# Designing a minibinder against the HscB oligomerisation domain

A lone tyrosine stands out in this mostly helical site, among leucines, methionines, glutamates and arginines. The target is the co-chaperone HscB C-terminal oligomerisation domain-containing protein from Chitinophaga, and the binder has 75 residues.

Target sequence: MEYLDQLKGILEPGENFPLPELFKMEMLALTERLLELEMAASAEERAQFEKQVHELMGRQFLEVSEDIQAYARGKASLGQVTLLKEYYVKQKYCLRIMERLSTFASRDQVS

Starting binder: SPPETLAKAQISKLKKILRFVERKLEEAEEELKEMGGGDGEEVEILIEEIKKLKRMIDFIKDILEMLRFMFPDED

Backbone model:
């Protein structure tokens, strides 16, 4: 996503940024659902899940949209940088989920 | 901690599913071998099944990597 490109390099090489427990719980639920969809889901079920993940990513973006702008101008506070690191890791995880879903769609259409 | 406990259970479940799918792939590949590289509808169906099983194995392995990244101390 274009907004993630603005945060390129925000993490130090090899930096592990811990995620909130609530996010981890939500990601576990999405991961389980993703596995169910891979094994036996219709195109409609996959589209509904894709929409769900997109909406989650959109809500995460809206929480930090002003902080991204401040960072891009080189004016982000230390607290804003911390929020943006969290956002970056969350979005990268959600994008990996979306990547797996797009693999489903390509397979179905090729056949 | 609750998320770590749930992650351990999910990782264990995924490993069981992975072993199951890997066994199915091995069976399908041996069946293909026994057909001696023949040609026909049965061979094409089996080749497509093998492709689907390989994609599922890759998918499960990627999910396990994602979980191990988020929960590095869990098996």
């Amino acid at each position: 996503m274009e907004y993630l490109d603005q945060l390129k390099g925000i993490l130090e090489p090899g930096e592990n940024f811990p995620l909130p427990e609530l996010f981890k719980m939500e990601m576990l639920a999405l991961t389980e659902r993703l596995l169910e969809l891979e094994m036996a889901a219709s195109a409609e079920e996959r589209a509904q899940f894709e929409k769900q993940v997109h909406e989650l990513m959109g809500r995460q973006f809206l929480e930090v949209s002003e902080d991204i702008q401040a960072y891009a101008r080189g004016k982000a506070s230390l607290g804003q940088v911390t929020l943006l690191k969290e956002y970056y890791v969350k979005q990268k995880y959600c994008l990996r989920i979306m990547e797996r879903l797009s693999t489903f769609a390509s397979r179905d259409q090729v056949s | 901690s609750p998320p770590e406990t749930l992650a351990k259970a999910q990782i264990s479940k995924l490993k069981k599913i992975l072993r199951f799918v890997e066994r199915k792939l091995e069976e399908a590949e041996e069946e293909l071998k026994e057909m001696g590289g023949g040609d026909g509808e049965e061979v094409e169906i089996l080749i497509e099944e093998i492709k689907k099983l390989k994609r599922m194995i890759d998918f499960i392995k990627d999910i396990l990597e994602m979980l191990r990244f988020m929960f590095p101390d869990e098996d």

All structures and binding changes here are computed, and none is confirmed by measurement. Each round swaps binder residues in the baseline, meaning the best design so far. The starting design has no reliably modelled position on the target.

## Along the binder's two helices

Round 1 changes lysine 52 to asparagine, which is predicted to be neutral for binding. This helix 2 swap removes a positive charge, but Asn52 makes no lasting target contact. The baseline stays.

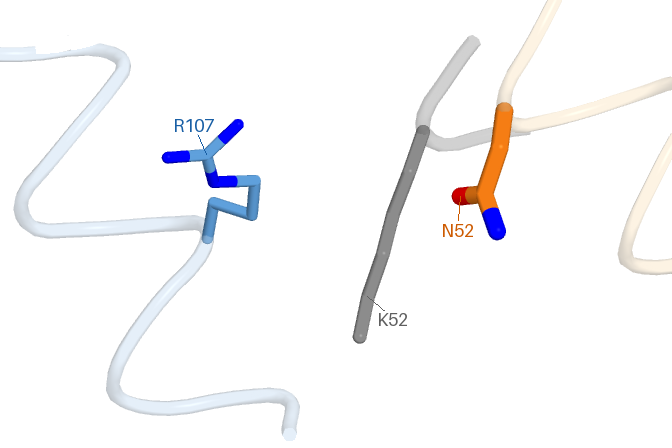
Lysine 52 to asparagine near target Arg107, with the old side chain gray, the new one orange and target residues blue. These views use one predicted model apiece and draw its polar contacts as dashes; the text counts only contacts that most of the models share.

Round 2 combines proline 2 to leucine, proline 3 to glutamine, phenylalanine 59 to isoleucine and methionine 66 to isoleucine. Following these swaps, the complex shows impaired predicted binding. Neither version docks convincingly, so contacts cannot explain the drop or assign it to one swap. All four are discarded.

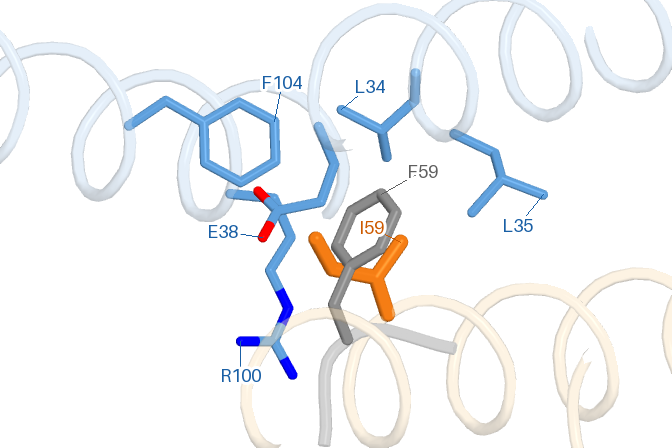
Phenylalanine 59 to isoleucine, with target Leu34, Leu35, Glu38, Arg100 and Phe104.

In round 3, methionine 56 to leucine has essentially no effect on predicted binding. One hydrophobic side chain replaces another on helix 2, and the binder's placement remains uncertain. Met56 stays.

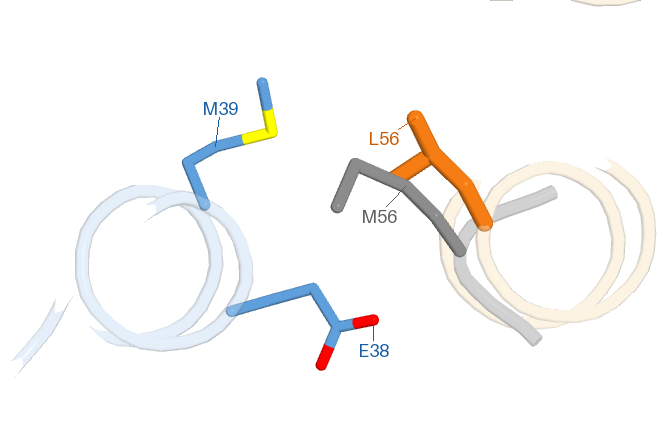
Methionine 56 to leucine, with target Glu38 and Met39.

When round 4 introduces leucine 6 to methionine, the modelled complex is about as tight as before. A more flexible side chain on helix 1 does not settle the docking either, so the starting design remains the baseline.

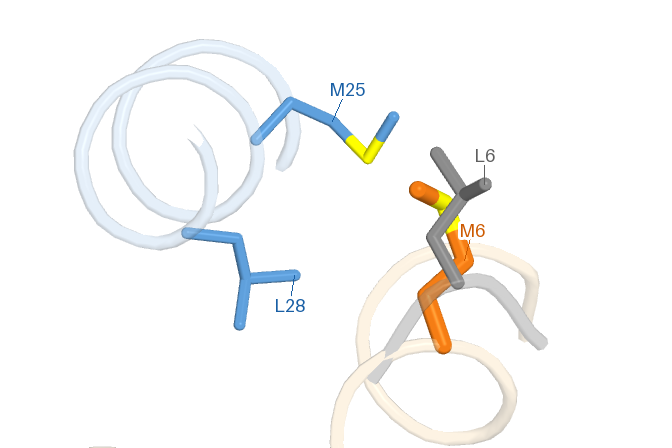
Leucine 6 to methionine, with target Met25 and Leu28.

## Around target Thr31 and Arg100

Round 5, glutamine 10 to phenylalanine, is predicted to make the binder far more potent. The complex now has a defined arrangement, with the ring on helix 1 lying against target Leu28, Thr31, Glu32 and Leu35. A broad nonpolar ring can cover those leucines much better than a polar amide, which probably gives the binder an anchor. This becomes the baseline.

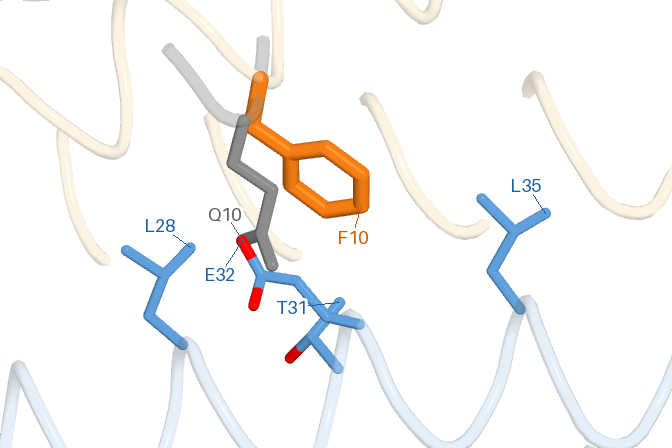
Glutamine 10 to phenylalanine, with target Leu28, Thr31, Glu32 and Leu35.

Round 6 changes aspartate 58 to glycine and is neutral for predicted binding. Asp58 on helix 2 only grazes target Arg100, and glycine has no persistent contact, so there seems to be little to lose. The swap is not kept.

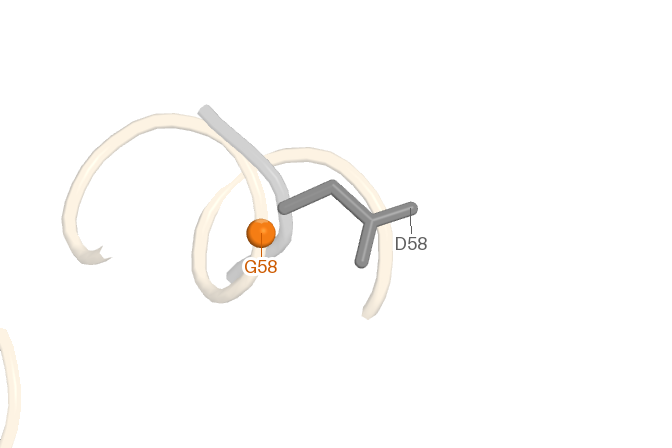
Aspartate 58 to glycine, with no target residue close enough to draw.

Following round 7, leucine 67 to isoleucine, computed binding is about unchanged. Leu67 on helix 2 rests against target Thr31, whereas isoleucine just brushes it, and binder Met70 loses touch with target Leu19 and Phe23. A looser fit appears tolerable while the side chain stays hydrophobic. Leu67 remains.

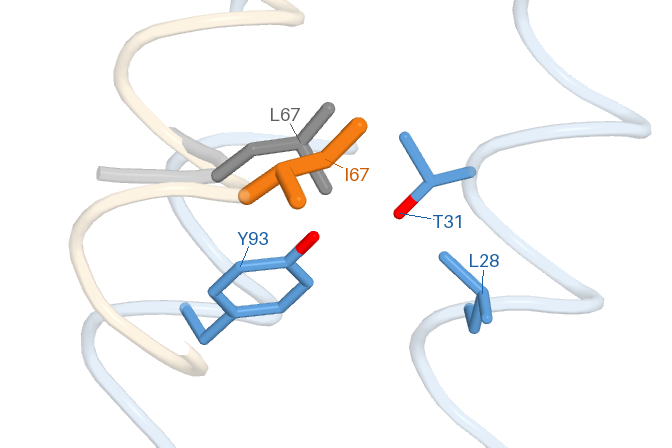
Leucine 67 to isoleucine, with target Leu28, Thr31 and Tyr93.

Round 8 brings phenylalanine 10 to leucine, leucine 14 to serine, arginine 55 to methionine and proline 72 to glutamate. Together they impair predicted binding. Leu10 still meets target Thr31 and Glu32 but misses Leu28 and Leu35, and Ser14 hardly reaches the Leu35 that Leu14 covers. Glu72 gives up the proline's contact with target Asn16, while binder Met70 leaves target Phe23.

There are offsets: Met55 lies against target Arg107 without arginine's like charge, and binder Lys13 gains a salt bridge to target Glu32. Lost hydrophobic coverage plausibly outweighs these, though no single swap can be blamed. The set is dropped.

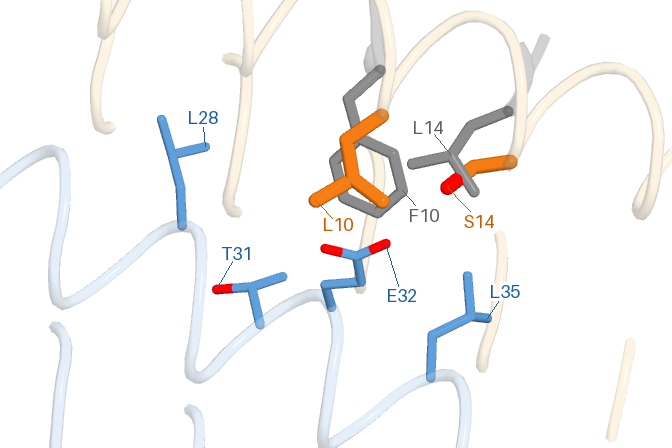
Phenylalanine 10 to leucine and leucine 14 to serine, with target Leu28, Thr31, Glu32 and Leu35.

When round 9 introduces leucine 67 to glutamine, the predicted complex is far weaker. In place of leucine's contact with target Thr31, there is no dependable docking at all. Since isoleucine is tolerated here, polarity is the likely problem: an amide is costly to bury without hydrogen-bond partners. The baseline keeps leucine.

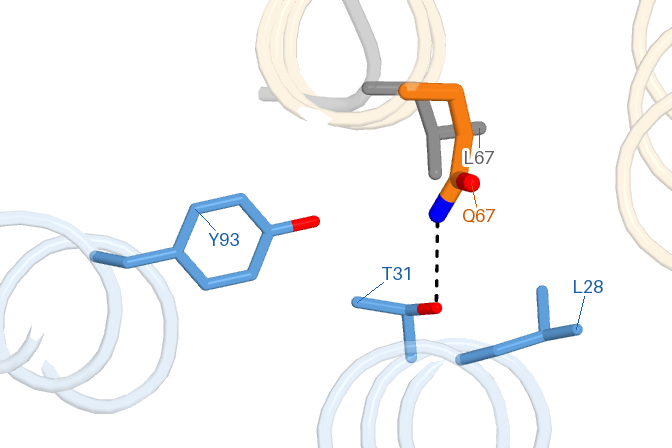
Leucine 67 to glutamine, with target Leu28, Thr31 and Tyr93.

## Near target Lys24, Glu38 and Tyr93

Round 10, glutamate 4 to aspartate, is expected to leave the binder about equally potent. Both acids form a salt bridge from the start of helix 1 to target Lys24, whose flexibility probably accommodates either length. Glu4 stays.

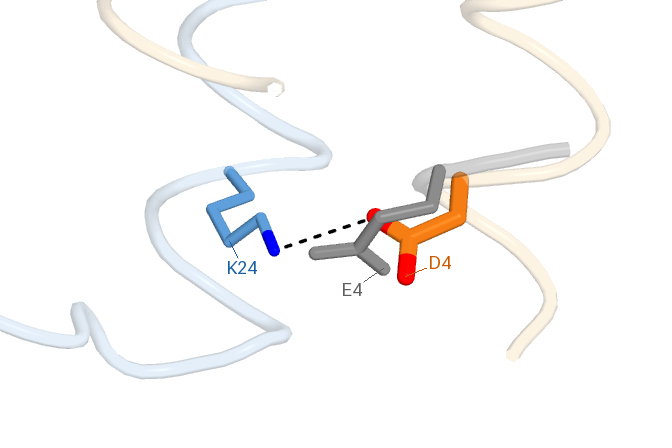
Glutamate 4 to aspartate, with target Lys24.

Round 11 changes phenylalanine 59 to threonine, which helps predicted binding. The ring on helix 2 touches target Leu34, Leu35, Glu38, Arg100 and Phe104. Threonine keeps only Glu38 and Arg100, but adds a hydrogen bond to Glu38. Binder Ile63 now reaches target Leu35, and binder Glu65 meets target Arg96. Meanwhile, binder Leu67, Phe69 and Met70 lose target Thr31, Val89 and Phe23, respectively.

A small hydroxyl-bearing side chain may suit the charged neighbours and let the helix reseat. Isoleucine, tried only in a group before the binder had docked, offers no clean comparison. Thr59 joins the baseline.

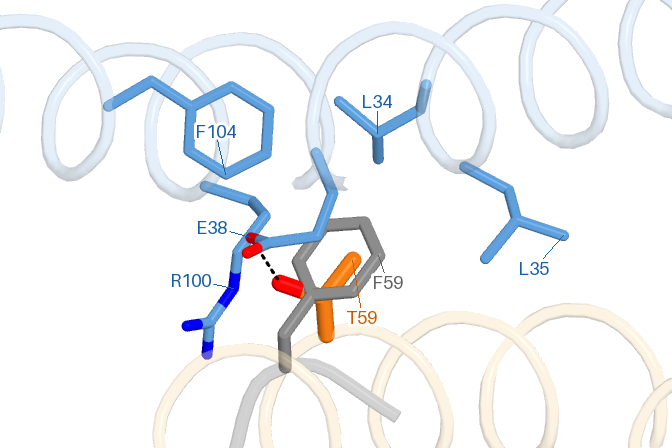
Phenylalanine 59 to threonine, with target Leu34, Leu35, Glu38, Arg100 and Phe104.

Following round 12, leucine 6 to isoleucine, the complex shows much the same predicted binding. Isoleucine retains the contact with target Met25 and adds Leu28, to no evident benefit. As with methionine earlier, the exact hydrophobic shape seems to matter little. The swap is set aside.

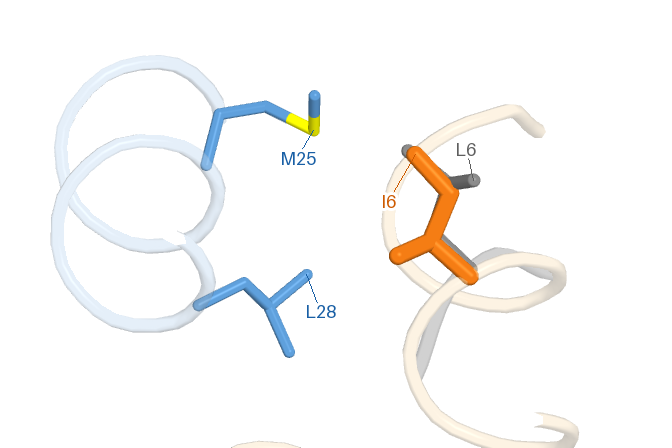
Leucine 6 to isoleucine, with target Met25 and Leu28.

In round 13, phenylalanine 69 to glutamate improves predicted binding. Near the end of helix 2, the ring only skims target Asn16 and Tyr93. Glutamate instead hydrogen-bonds to Tyr93 and forms a salt bridge with target Arg96. Binder Asp62 loses its own bridge to that arginine, and binder Glu65 also loses contact with it. One carboxylate serving two partners apparently beats a poorly engaged ring, and Glu69 is carried forward.

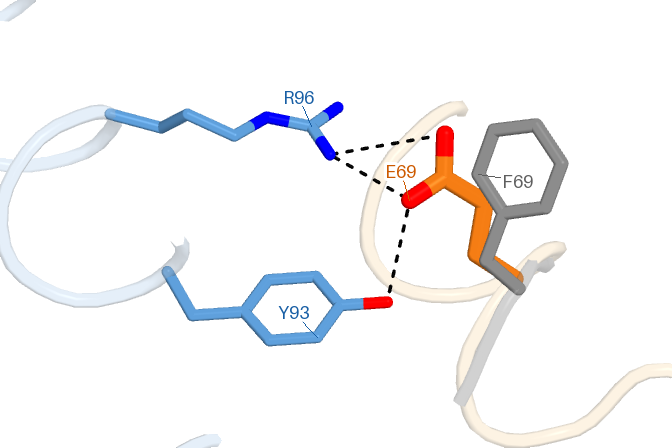
Phenylalanine 69 to glutamate, with target Tyr93 and Arg96.

## Target Arg107 and the helix ends

When round 14 introduces glutamate 48 to phenylalanine, the modelled complex is about as tight as the baseline. Glu48 on helix 2 has no stable partner, while the ring reaches target Val110. Binder Arg55 also parts from target Arg107, losing both packing and a like-charge encounter. These shifts may cancel or simply be too peripheral to matter. Glu48 stays.

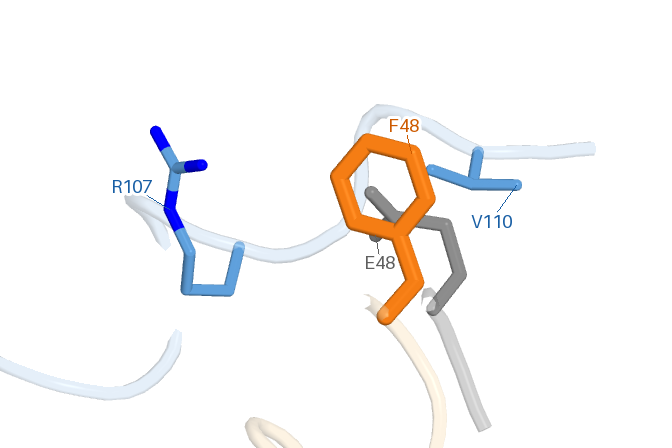
Glutamate 48 to phenylalanine, with target Arg107 and Val110.

Round 15, lysine 54 to tyrosine, leaves predicted potency about level. Neither side chain holds a target contact from this helix 2 position, so the ring presumably has nothing to cover. The baseline is unchanged.

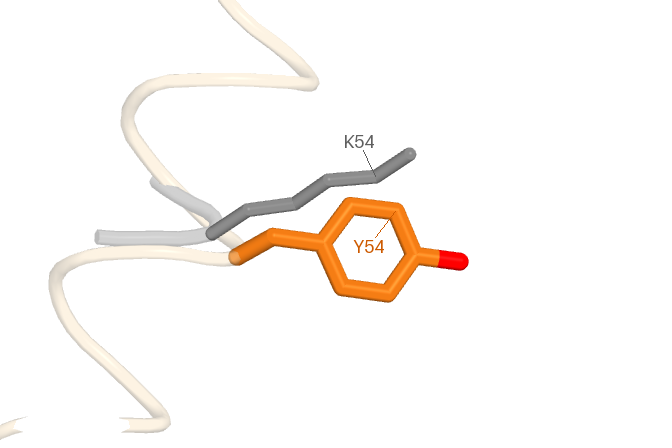
Lysine 54 to tyrosine, with no target residue close enough to draw.

Round 16 combines proline 3 to leucine, lysine 8 to glycine, arginine 55 to serine and methionine 70 to leucine, and the set helps predicted binding. Leu3 keeps proline's contacts with target Glu21 and Met25 and adds Lys24. Position 8 has no regular partner either way. Arg55 bridges to target Asp108 but presses against the like-charged Arg107, whereas Ser55 hydrogen-bonds to target Glu38 and Arg107. Leu70 keeps methionine's contacts with target Met27 and Tyr93 but loses Leu19.

Elsewhere, binder Phe10 regains target Leu28, and binder Glu4 no longer sits near the like-charged target Glu21. Binder Leu6 and Phe71 lose target Met25 and Leu28, respectively. Less repulsion and new hydrogen bonds could explain the gain, but no swap is tested alone. All four are kept.

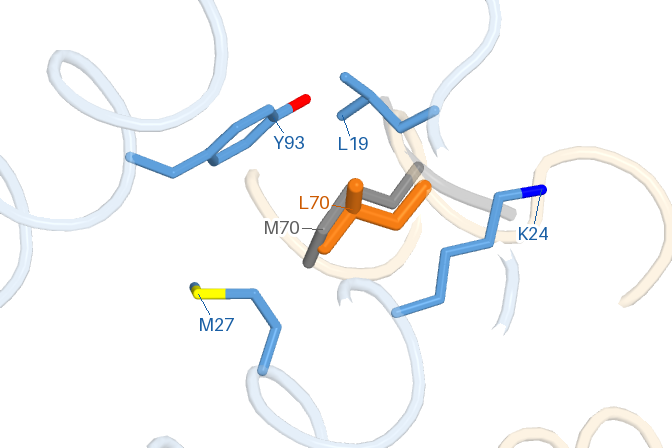
Methionine 70 to leucine, with target Leu19, Lys24, Met27 and Tyr93.

## What this surface asks of a binder

The round 16 design is the best overall, with a confidently modelled interface and far better predicted binding than the start. Its new residues are Leu3, Gly8, Phe10, Ser55, Thr59, Glu69 and Leu70.

Final binder: SPLETLAGAFISKLKKILRFVERKLEEAEEELKEMGGGDGEEVEILIEEIKKLKSMIDTIKDILEMLRELFPDED

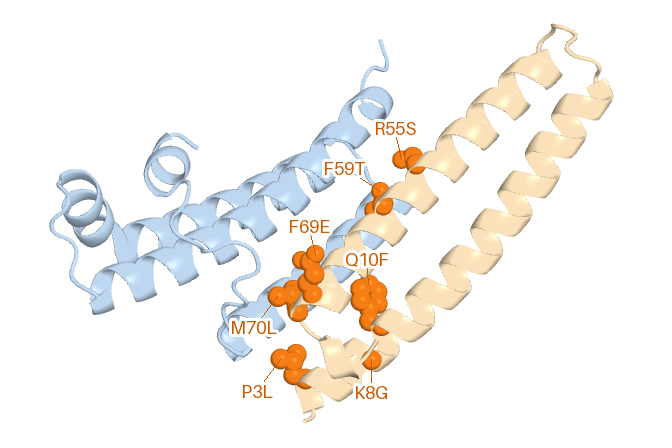
The whole final complex, with the target pale blue, the binder pale orange and side chains that differ from the start as orange spheres.

The predictions favor hydrophobic coverage of target Leu28, Thr31 and Leu35, led by a large ring at binder position 10 and supported by Ala7, Leu14, Ile60 and Ile63. Nonpolar side chains at binder positions 3, 56, 66 and 70 extend the contact toward target Met25, Met39, Ile97 and Met27, respectively.

Around that patch, they favor matched polar groups: threonine at binder 59 for target Glu38, and glutamate at binder 69 for target Tyr93 and Arg96. Binder Asp62 pairs with target Arg100. Serine at binder 55 fits between target Glu38 and Arg107, though its individual benefit is unproven.

The models argue against a polar residue like glutamine at binder position 10 or 67, and more tentatively against shrinking positions 10 and 14 together. Avoid adding rings indiscriminately, too: they bring no predicted gain at 48 or 54, and suitable polar residues outperform them at 59 and 69.